User: What is the target, and where does the binder sit on it?

Model: The target is a bacterial cytochrome c. The site lies mainly along two helical stretches, where hydrophobic side chains are bordered by polar and charged ones. The structures are computed, and every effect is judged from a predicted interface, with no laboratory measurement behind it.

User: Here is the target sequence: MSLITSGLVYKFIISGETEVAPDGRTTLLLEESERDFLLHEMRNFLIAVQQISEGIEKDDMKQIVSAAKKVGSGDLAHVPAGLMAKLPLAAKQMGLSTHKAFDQMAMDAEQLGDKEHTFSQLNQILPTCTACHSIYKVR

The starting binder, a 92-residue minibinder, is the first parent sequence: MSEDEEALANIYIAFRLLALVVEDDEVIAAVYRTLRKLARKYFDSFEEFEEAVEERFKELNNGGETEEFIKDMEKEFERKYRDLFRRVEEEE

Here is the predicted structure of the unmutated complex.
Amino acid sequence: MSLITSGLVYKFIISGETEVAPDGRTTLLLEESERDFLLHEMRNFLIAVQQISEGIEKDDMKQIVSAAKKVGSGDLAHVPAGLMAKLPLAAKQMGLSTHKAFDQMAMDAEQLGDKEHTFSQLNQILPTCTACHSIYKVR
Amino acid sequence: MSEDEEALANIYIAFRLLALVVEDDEVIAAVYRTLRKLARKYFDSFEEFEEAVEERFKELNNGGETEEFIKDMEKEFERKYRDLFRRVEEEE
Repeated sequence: MSLITSGLVYKFIISGETEVAPDGRTTLLLEESERDFLLHEMRNFLIAVQQISEGIEKDDMKQIVSAAKKVGSGDLAHVPAGLMAKLPLAAKQMGLSTHKAFDQMAMDAEQLGDKEHTFSQLNQILPTCTACHSIYKVR
Repeated sequence: MSEDEEALANIYIAFRLLALVVEDDEVIAAVYRTLRKLARKYFDSFEEFEEAVEERFKELNNGGETEEFIKDMEKEFERKYRDLFRRVEEEE
């Protein structure tokens, strides 16, 4: 196994690919396709927020379950390996935590049928959006 | 402010963040329309809801280095979506 291959694996697994932006945030240094995937994921989250909020407004627990499942842990199967290698550990942990939280929301909405509990769970997820967006950016 | 009112304000703040990285006016209008309907269930008017969101923003801005980011986000959000939201409001 070449030292060049081992060095690349170490860099991608341990450090991530970033630089500090003029505004003080950490820029994620992604290929165009990786950046586009991440932005597509942000669109999926916004759609989920819309569908879950609409479900709460209409008292439609089936809509909540369906929307939350779409952005749960099953969605992680589509993340490109190159993107995972470039993300700092903290960014990966926030992303994983967010997907798992939507899994829990879907499960609880199906089992409990309690829109107030769903509302509370959505409130617990969304500060992670603020935290991640205040720390990281894409070019 | 009740737990549910605070939750709704936090949802709107997260919507603002996501709207700045999502370029899909149809989805953004759908979210805004939904939040207007939901806000009327918890607040006497959408204007009262917007006041609660403003107060929540001020609380989040108490956090030092994130303050400038949040201020810039709010300004860009209002500039970018004012006309879209006005059209949604006219549907009502």

Does the L38I variant outperform it at binding?

Model: No, it is predicted to underperform by a wide margin. The binder's Leu38, in helix 2, rests against the target's Ser53 and Glu57, but isoleucine yields no reliable complex. The two are the same size, so branching next to the backbone may be the problem.

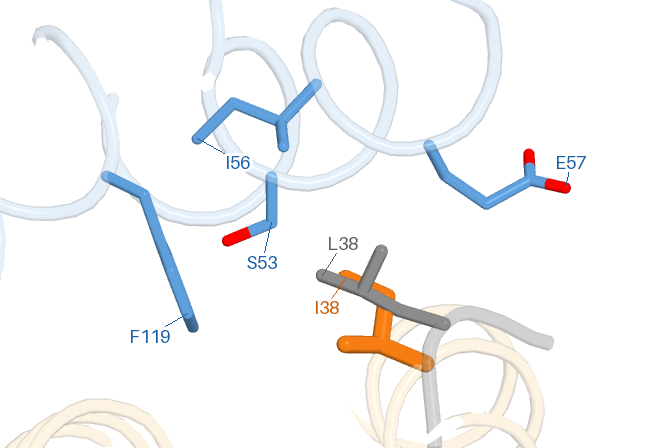
L38I near the target's Ser53, Ile56, Glu57 and Phe119, with the old side chain gray, the new one orange and target residues blue. Throughout, dashed lines are the polar contacts of just the one model drawn; the description keeps to bonds found in a majority of the models.

User: Tighter or looser binding after V21I?

Model: Looser, according to the prediction. Valine and isoleucine at this helix 1 position both touch the target's Met42 and His133. The extra carbon finds no new partner, and the contacts do not explain the decline.

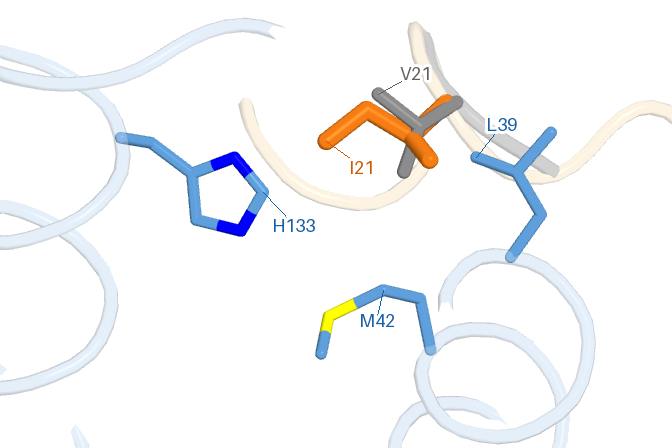
V21I beside the target's Leu39, Met42 and His133.

User: Should I worry that E6Y might damage binding?

Model: Yes, binding is predicted to worsen. The binder's Glu6, in helix 1, only grazes the target's Asn123, as does tyrosine. The change trades a charge for an aromatic ring, but the contacts leave the cost unexplained.

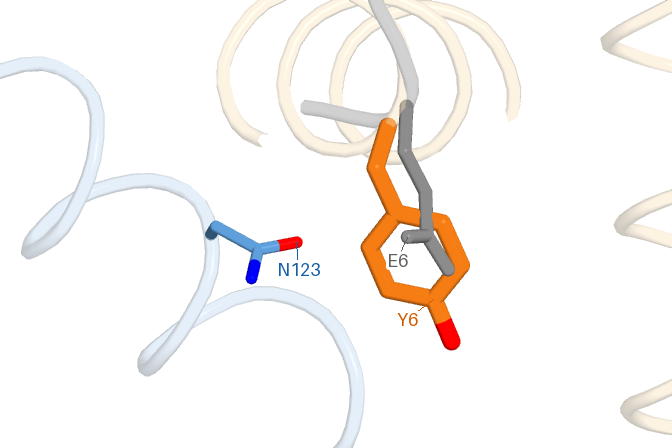
E6Y beside the target's Asn123.

User: If we swap in I11K, does the binder hold the target any differently?

Model: Yes, it is expected to lose much of its hold. Ile11, in the binder's helix 1, sits against the target's Phe119, Leu122 and Leu126. With lysine, no dependable bound arrangement emerges, probably because burying a charge in that hydrophobic patch is costly.

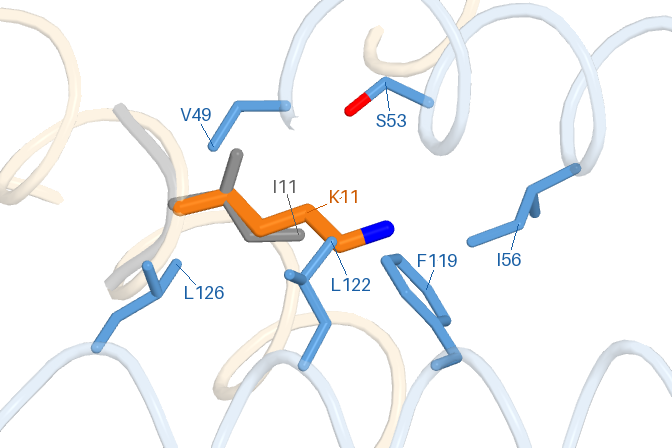
I11K, laid onto the earlier design's pose, with the target's Phe119, Leu122 and Leu126.

User: Would D4E/V22I/I28L help or hurt the interaction?

Model: It is predicted to hurt badly. In the binder's helix 1, Glu4 keeps Asp4's contact with the target's Phe119 and avoids its close approach to the like-charged Glu116. Loop position 22 still meets the target's Met42, Arg43 and Leu46, while position 28 in helix 2 still just brushes Leu46. Nothing here explains the drop or singles out one substitution.

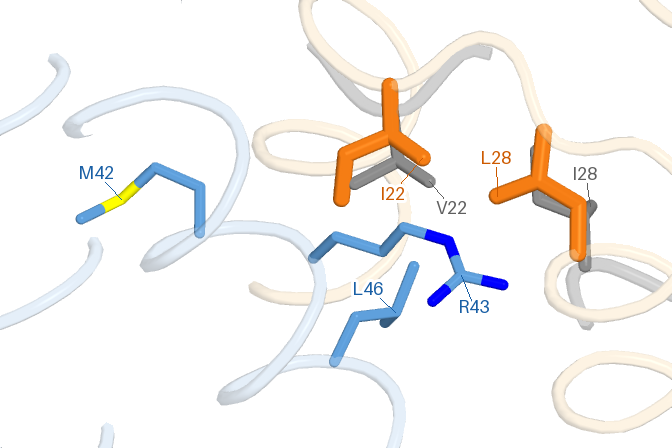
V22I and I28L with the target's Met42, Arg43 and Leu46.

User: Does L35P bind better than the parent sequence?

Model: No, its computed binding is far worse. The binder's Leu35 hardly reaches the target's Ser53, yet proline leaves no credible complex. Lacking a backbone amide hydrogen, proline likely disrupts helix 2, which carries several interface residues.

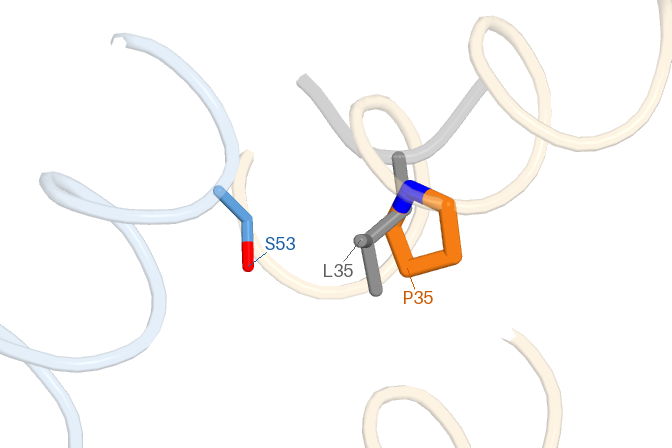
L35P near the target's Ser53.

User: Is binding tighter or looser with A7V/V27Y/F69Q?

Model: Much looser, the prediction says. In the parent sequence, Ala7 in helix 1 contacts the target's Phe119 and Asn123, Val27 in helix 2 its Leu46 and Ile47, and Phe69 in helix 4 its Arg25, His133 and Ser134. The variant cannot be placed with confidence. Crowding at 7 or 27, or losing the ring at 69, could each contribute.

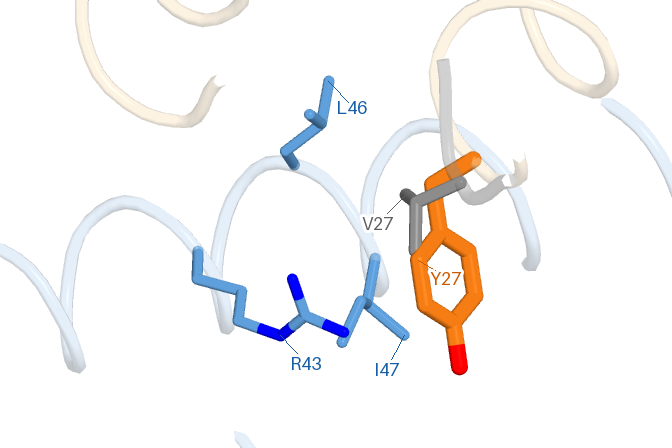
V27Y with the target's Arg43, Leu46 and Ile47.

User: I'm worried A7V/L38A/F69H might wreck binding. Should I be?

Model: Yes, a large loss is predicted, with no trustworthy bound structure. The binder's Ala7 gains bulk against the target's Phe119, its Leu38 loses most of the side chain that meets the target's Ser53 and Glu57, and its Phe69 becomes a smaller, more polar ring. A7V is shared with the previous variant, but neither isolates it.

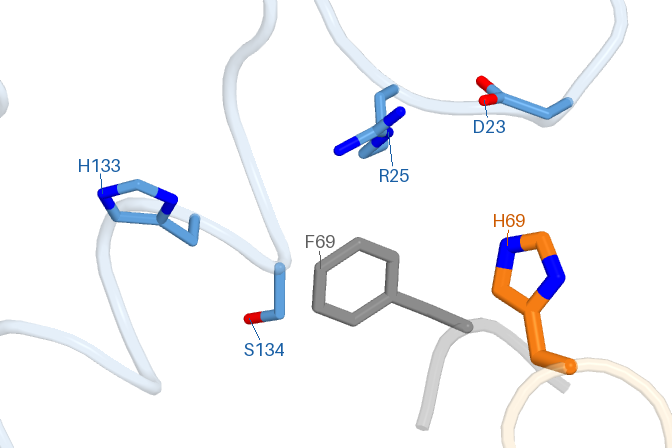
F69H, laid onto the earlier design's pose, with the target's Asp23, Arg25, His133 and Ser134.

User: Does L17Q change the binder's grip?

Model: Yes, it is predicted to hold on better, and this variant becomes the parent sequence. Leu17, in the binder's helix 1, touches the target's Thr130 and His133, whereas glutamine keeps only Thr130. The binder's Phe69 also trades the target's His133 for Asp23. An amide may suit this polar neighborhood better than leucine, although the contacts alone do not establish why.

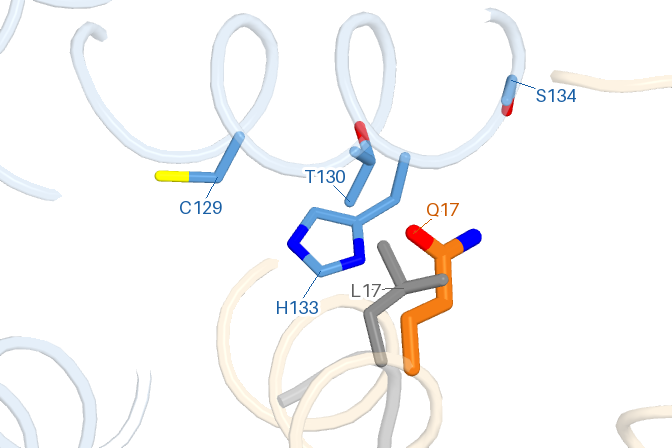
L17Q with the target's Cys129, Thr130, His133 and Ser134.

User: Would V21W/D24A/K41F help or hurt?

Model: It should hurt severely, going by the prediction. The binder's Trp21 reaches beyond the target's Met42 to Leu39, Lys137 and Val138, and hydrogen-bonds to His133. However, Ala24 in the binder's loop loses a salt bridge to the target's Arg43, and Phe41 in helix 2 loses both a salt bridge and a backbone hydrogen bond to the target's Glu57. Those losses may outweigh the added packing, or tryptophan may itself fit poorly.

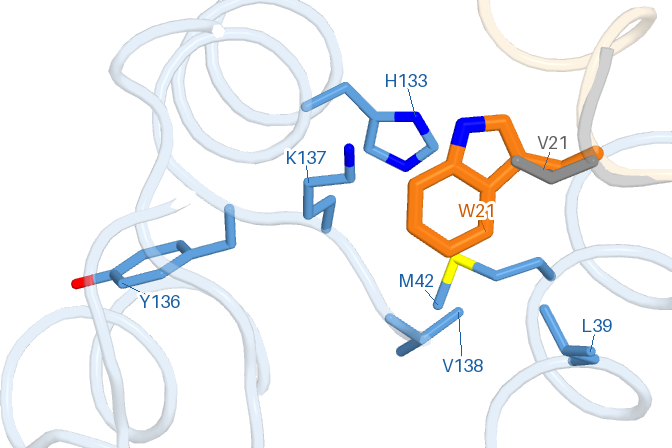
V21W with the target's Leu39, Met42, His133, Lys137 and Val138.

User: Does L8F outperform the parent sequence?

Model: No, it is predicted to fall far short. Leu8, in the binder's helix 1, leans on the target's Phe119. Aromatic rings can pair well, but phenylalanine here gives no convincing complex, suggesting too little room for it.

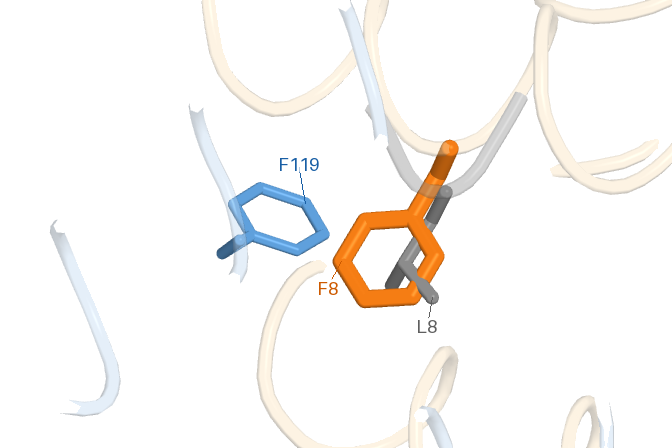
L8F beside the target's Phe119.

User: Tighter or looser after V31I?

Model: Far looser in the prediction. Val31, in the binder's helix 2, contacts the target's Leu46 and Gln50, while the isoleucine variant has no reliable placement. Extending a side chain that branches right beside the backbone may put the added carbon in an awkward spot.

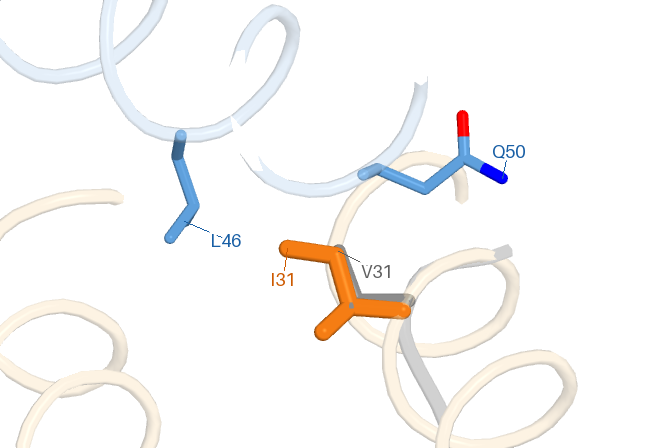
V31I with the target's Leu46 and Gln50.

User: Is E6V/L8A/K41L a reason to worry about binding?

Model: Yes, binding is expected to worsen sharply. The binder's position 6 stays marginal to the target's Asn123, but Ala8 nearly loses the target's Phe119, and Leu41 gives up the salt bridge and hydrogen bond to the target's Glu57. Both losses are plausible causes, and they cannot be separated here.

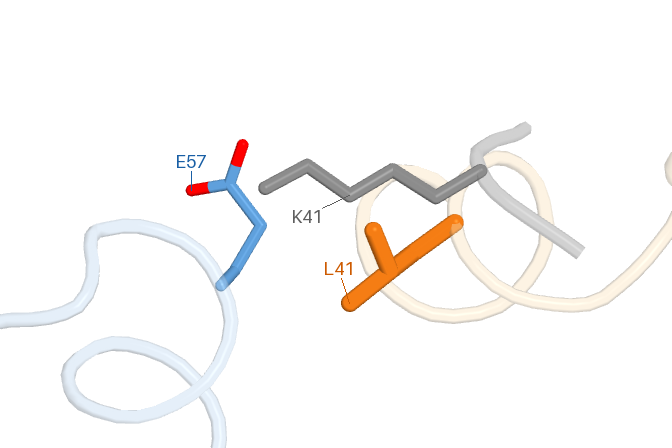
K41L beside the target's Glu57.

User: With A7E swapped in, does the binder hold on differently?

Model: Yes, its modelled hold is much weaker. The binder's Glu7 still meets the target's Phe119 and Asn123, as alanine does, but the binder's Tyr42 loses contact with Phe119. A larger, charged side chain probably disturbs the close fit around that ring.

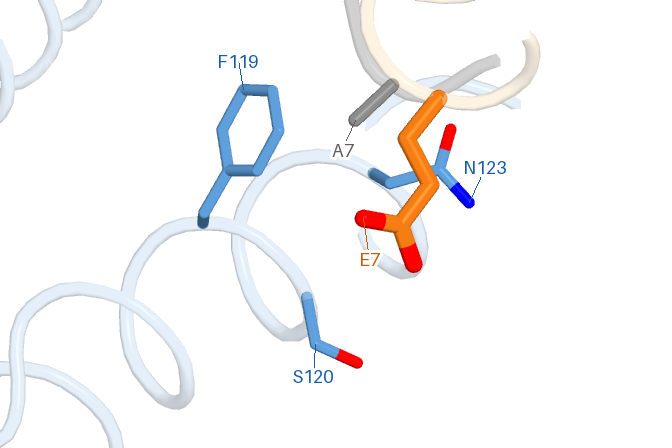
A7E with the target's Phe119, Ser120 and Asn123.

User: Would V31L help or hurt the interaction?

Model: It is predicted to help, so it joins L17Q in the parent sequence. The binder's Leu31 keeps the target's Gln50 and reaches Val49 in place of Leu46. The backbone of the binder's Ala7 gains a hydrogen bond to the target's Asn123, though its Thr34 loses one to Gln50. Since isoleucine fares so badly here, shape seems to matter more than size, and leucine branches farther from the backbone.

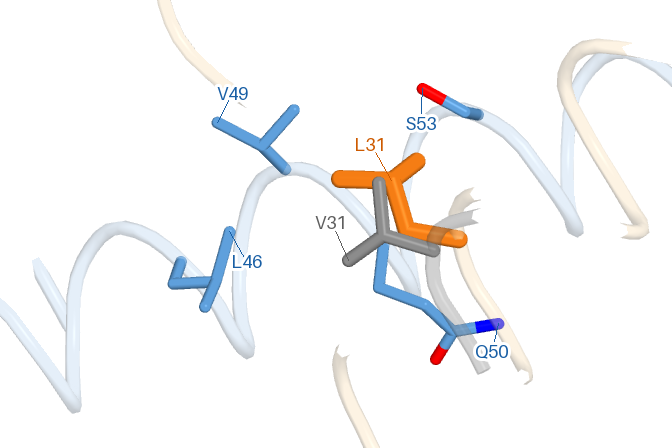
V31L with the target's Leu46, Val49, Gln50 and Ser53.

User: Does V27M/A30L/F69M beat the parent sequence at binding?

Model: No, it is predicted to underperform. The binder's Met27 adds the target's Gln50 to its contacts, Leu30 in helix 2 touches Gln50 just as alanine does, and Met69 keeps the target's Arg25 while exchanging Asp23 for Ser134. Helix 2 gains contacts, but the binder's Ala7 loses its backbone hydrogen bond. The extra bulk may shift the binder, though no single substitution can be blamed.

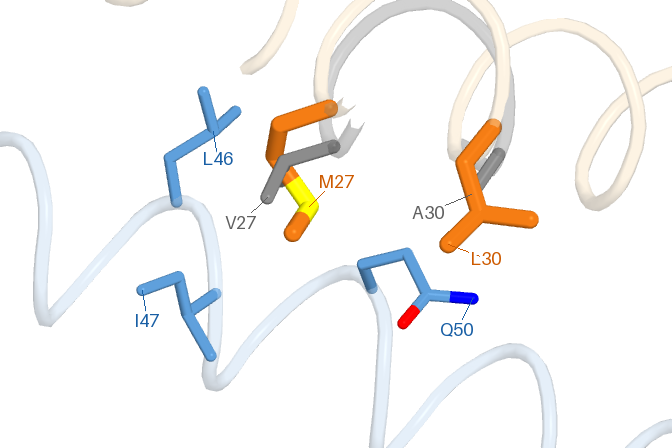
V27M and A30L with the target's Leu46, Ile47 and Gln50.

User: Does A19G make binding tighter or looser?

Model: Neither, really: predicted binding is about the same, and the parent sequence stays. Neither alanine nor glycine at this helix 1 position makes lasting contact with the target. A hydrogen bond appears between the binder's Gln17 and the target's Thr130, without a clear benefit.

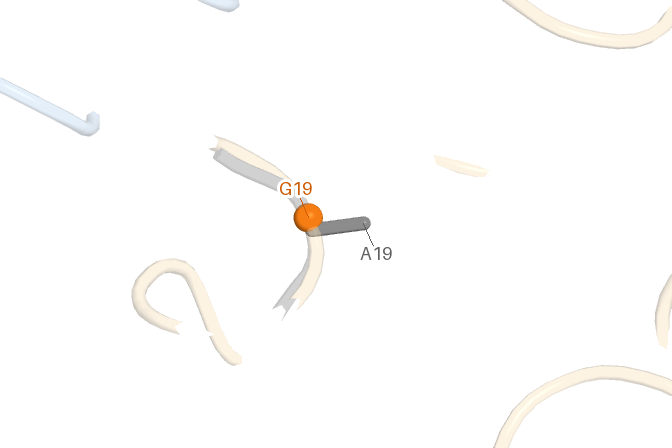
A19G, with no target residue close enough to be drawn.

User: Should I be concerned about L18R?

Model: Yes, binding is predicted to weaken. Leu18, in the binder's helix 1, lies against the target's Met42 and Leu46. Arginine keeps Leu46, loses Met42, reaches Phe45 and hydrogen-bonds to His133. That bond probably does not repay the cost of placing a charge among hydrophobic side chains.

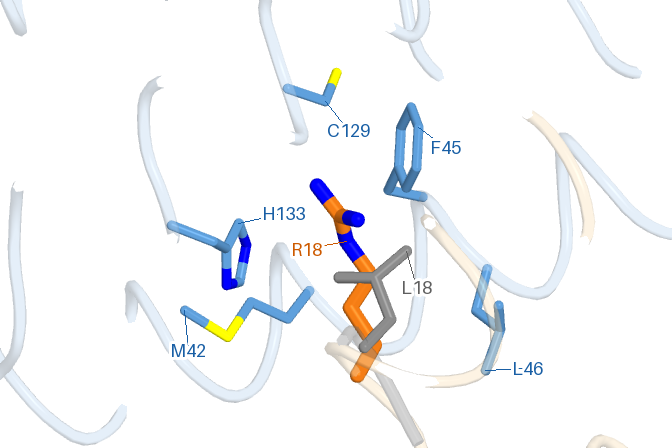
L18R with the target's Met42, Phe45, Leu46 and His133.

User: If we swap in D4N/R16M/V53A, does the hold change?

Model: Yes, it is predicted to hold on better, and all three substitutions are kept. The binder's Asn4 still touches the target's Phe119 and replaces the like-charge encounter with Glu116 by a hydrogen bond. The binder's Gln17 also hydrogen-bonds to the side chain and backbone of the target's Thr130. Binder positions 16, in helix 1, and 53, in helix 3, have no persistent target contact before or after. D4N offers the most direct explanation, but no variant isolates it.

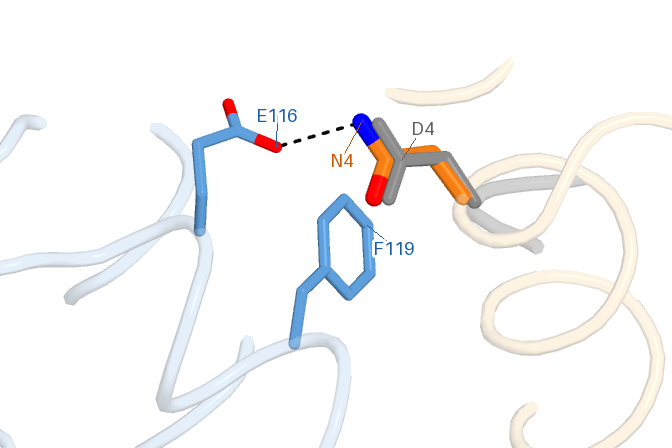
D4N with the target's Glu116 and Phe119.

User: Which design is best overall?

Model: The one carrying D4N/R16M/L17Q/V31L/V53A. It has a confidently modelled interface and is predicted to bind far better than the starting design.

Its sequence is: MSENEEALANIYIAFMQLALVVEDDEVIAALYRTLRKLARKYFDSFEEFEEAAEERFKELNNGGETEEFIKDMEKEFERKYRDLFRRVEEEE

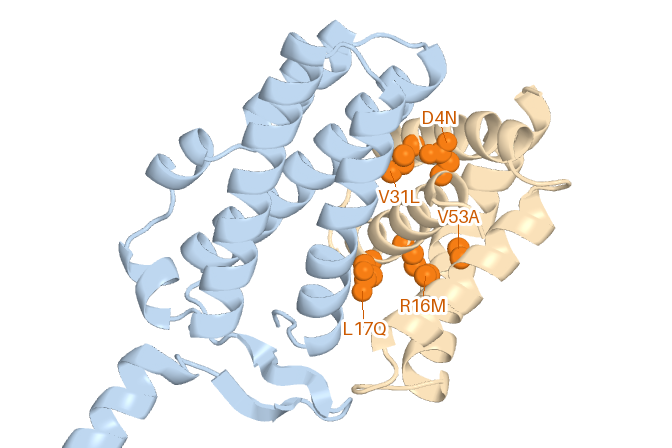
The whole final complex, with the target pale blue, the binder pale orange and side chains that differ from the start as orange spheres.

User: So what does this target want from a binder?

Model: The predictions favor closely fitted nonpolar side chains on two hydrophobic patches. Around the target's Phe119, Leu122 and Leu126, the binder uses a small Ala7 with Leu8 and Ile11. Around the target's Met42, Leu46 and Ile47, it uses Leu18, Val21, Val22 and Val27. Along the binder's helix 2, leucine is favored over isoleucine at both 31 and 38, near the target's Gln50 and Ser53 respectively.

At the edges, the favored design is polar. The binder's Asn4 pairs with the target's Glu116, Asn10 with Asn123, Gln17 with Thr130, Asp24 with Arg43, and Lys41 with the backbone of Glu57. Of these, only Gln17 is supported by a substitution made alone.

The predictions argue against charges at binder positions 7, 11 and 18, extra bulk at 8 and 21, and proline within helix 2. They also suggest caution about replacing Asp24, Lys41 or Phe69, though those change only in combinations. Above all, they favor side chains of matching shape and polarity over ones that merely touch more of the target.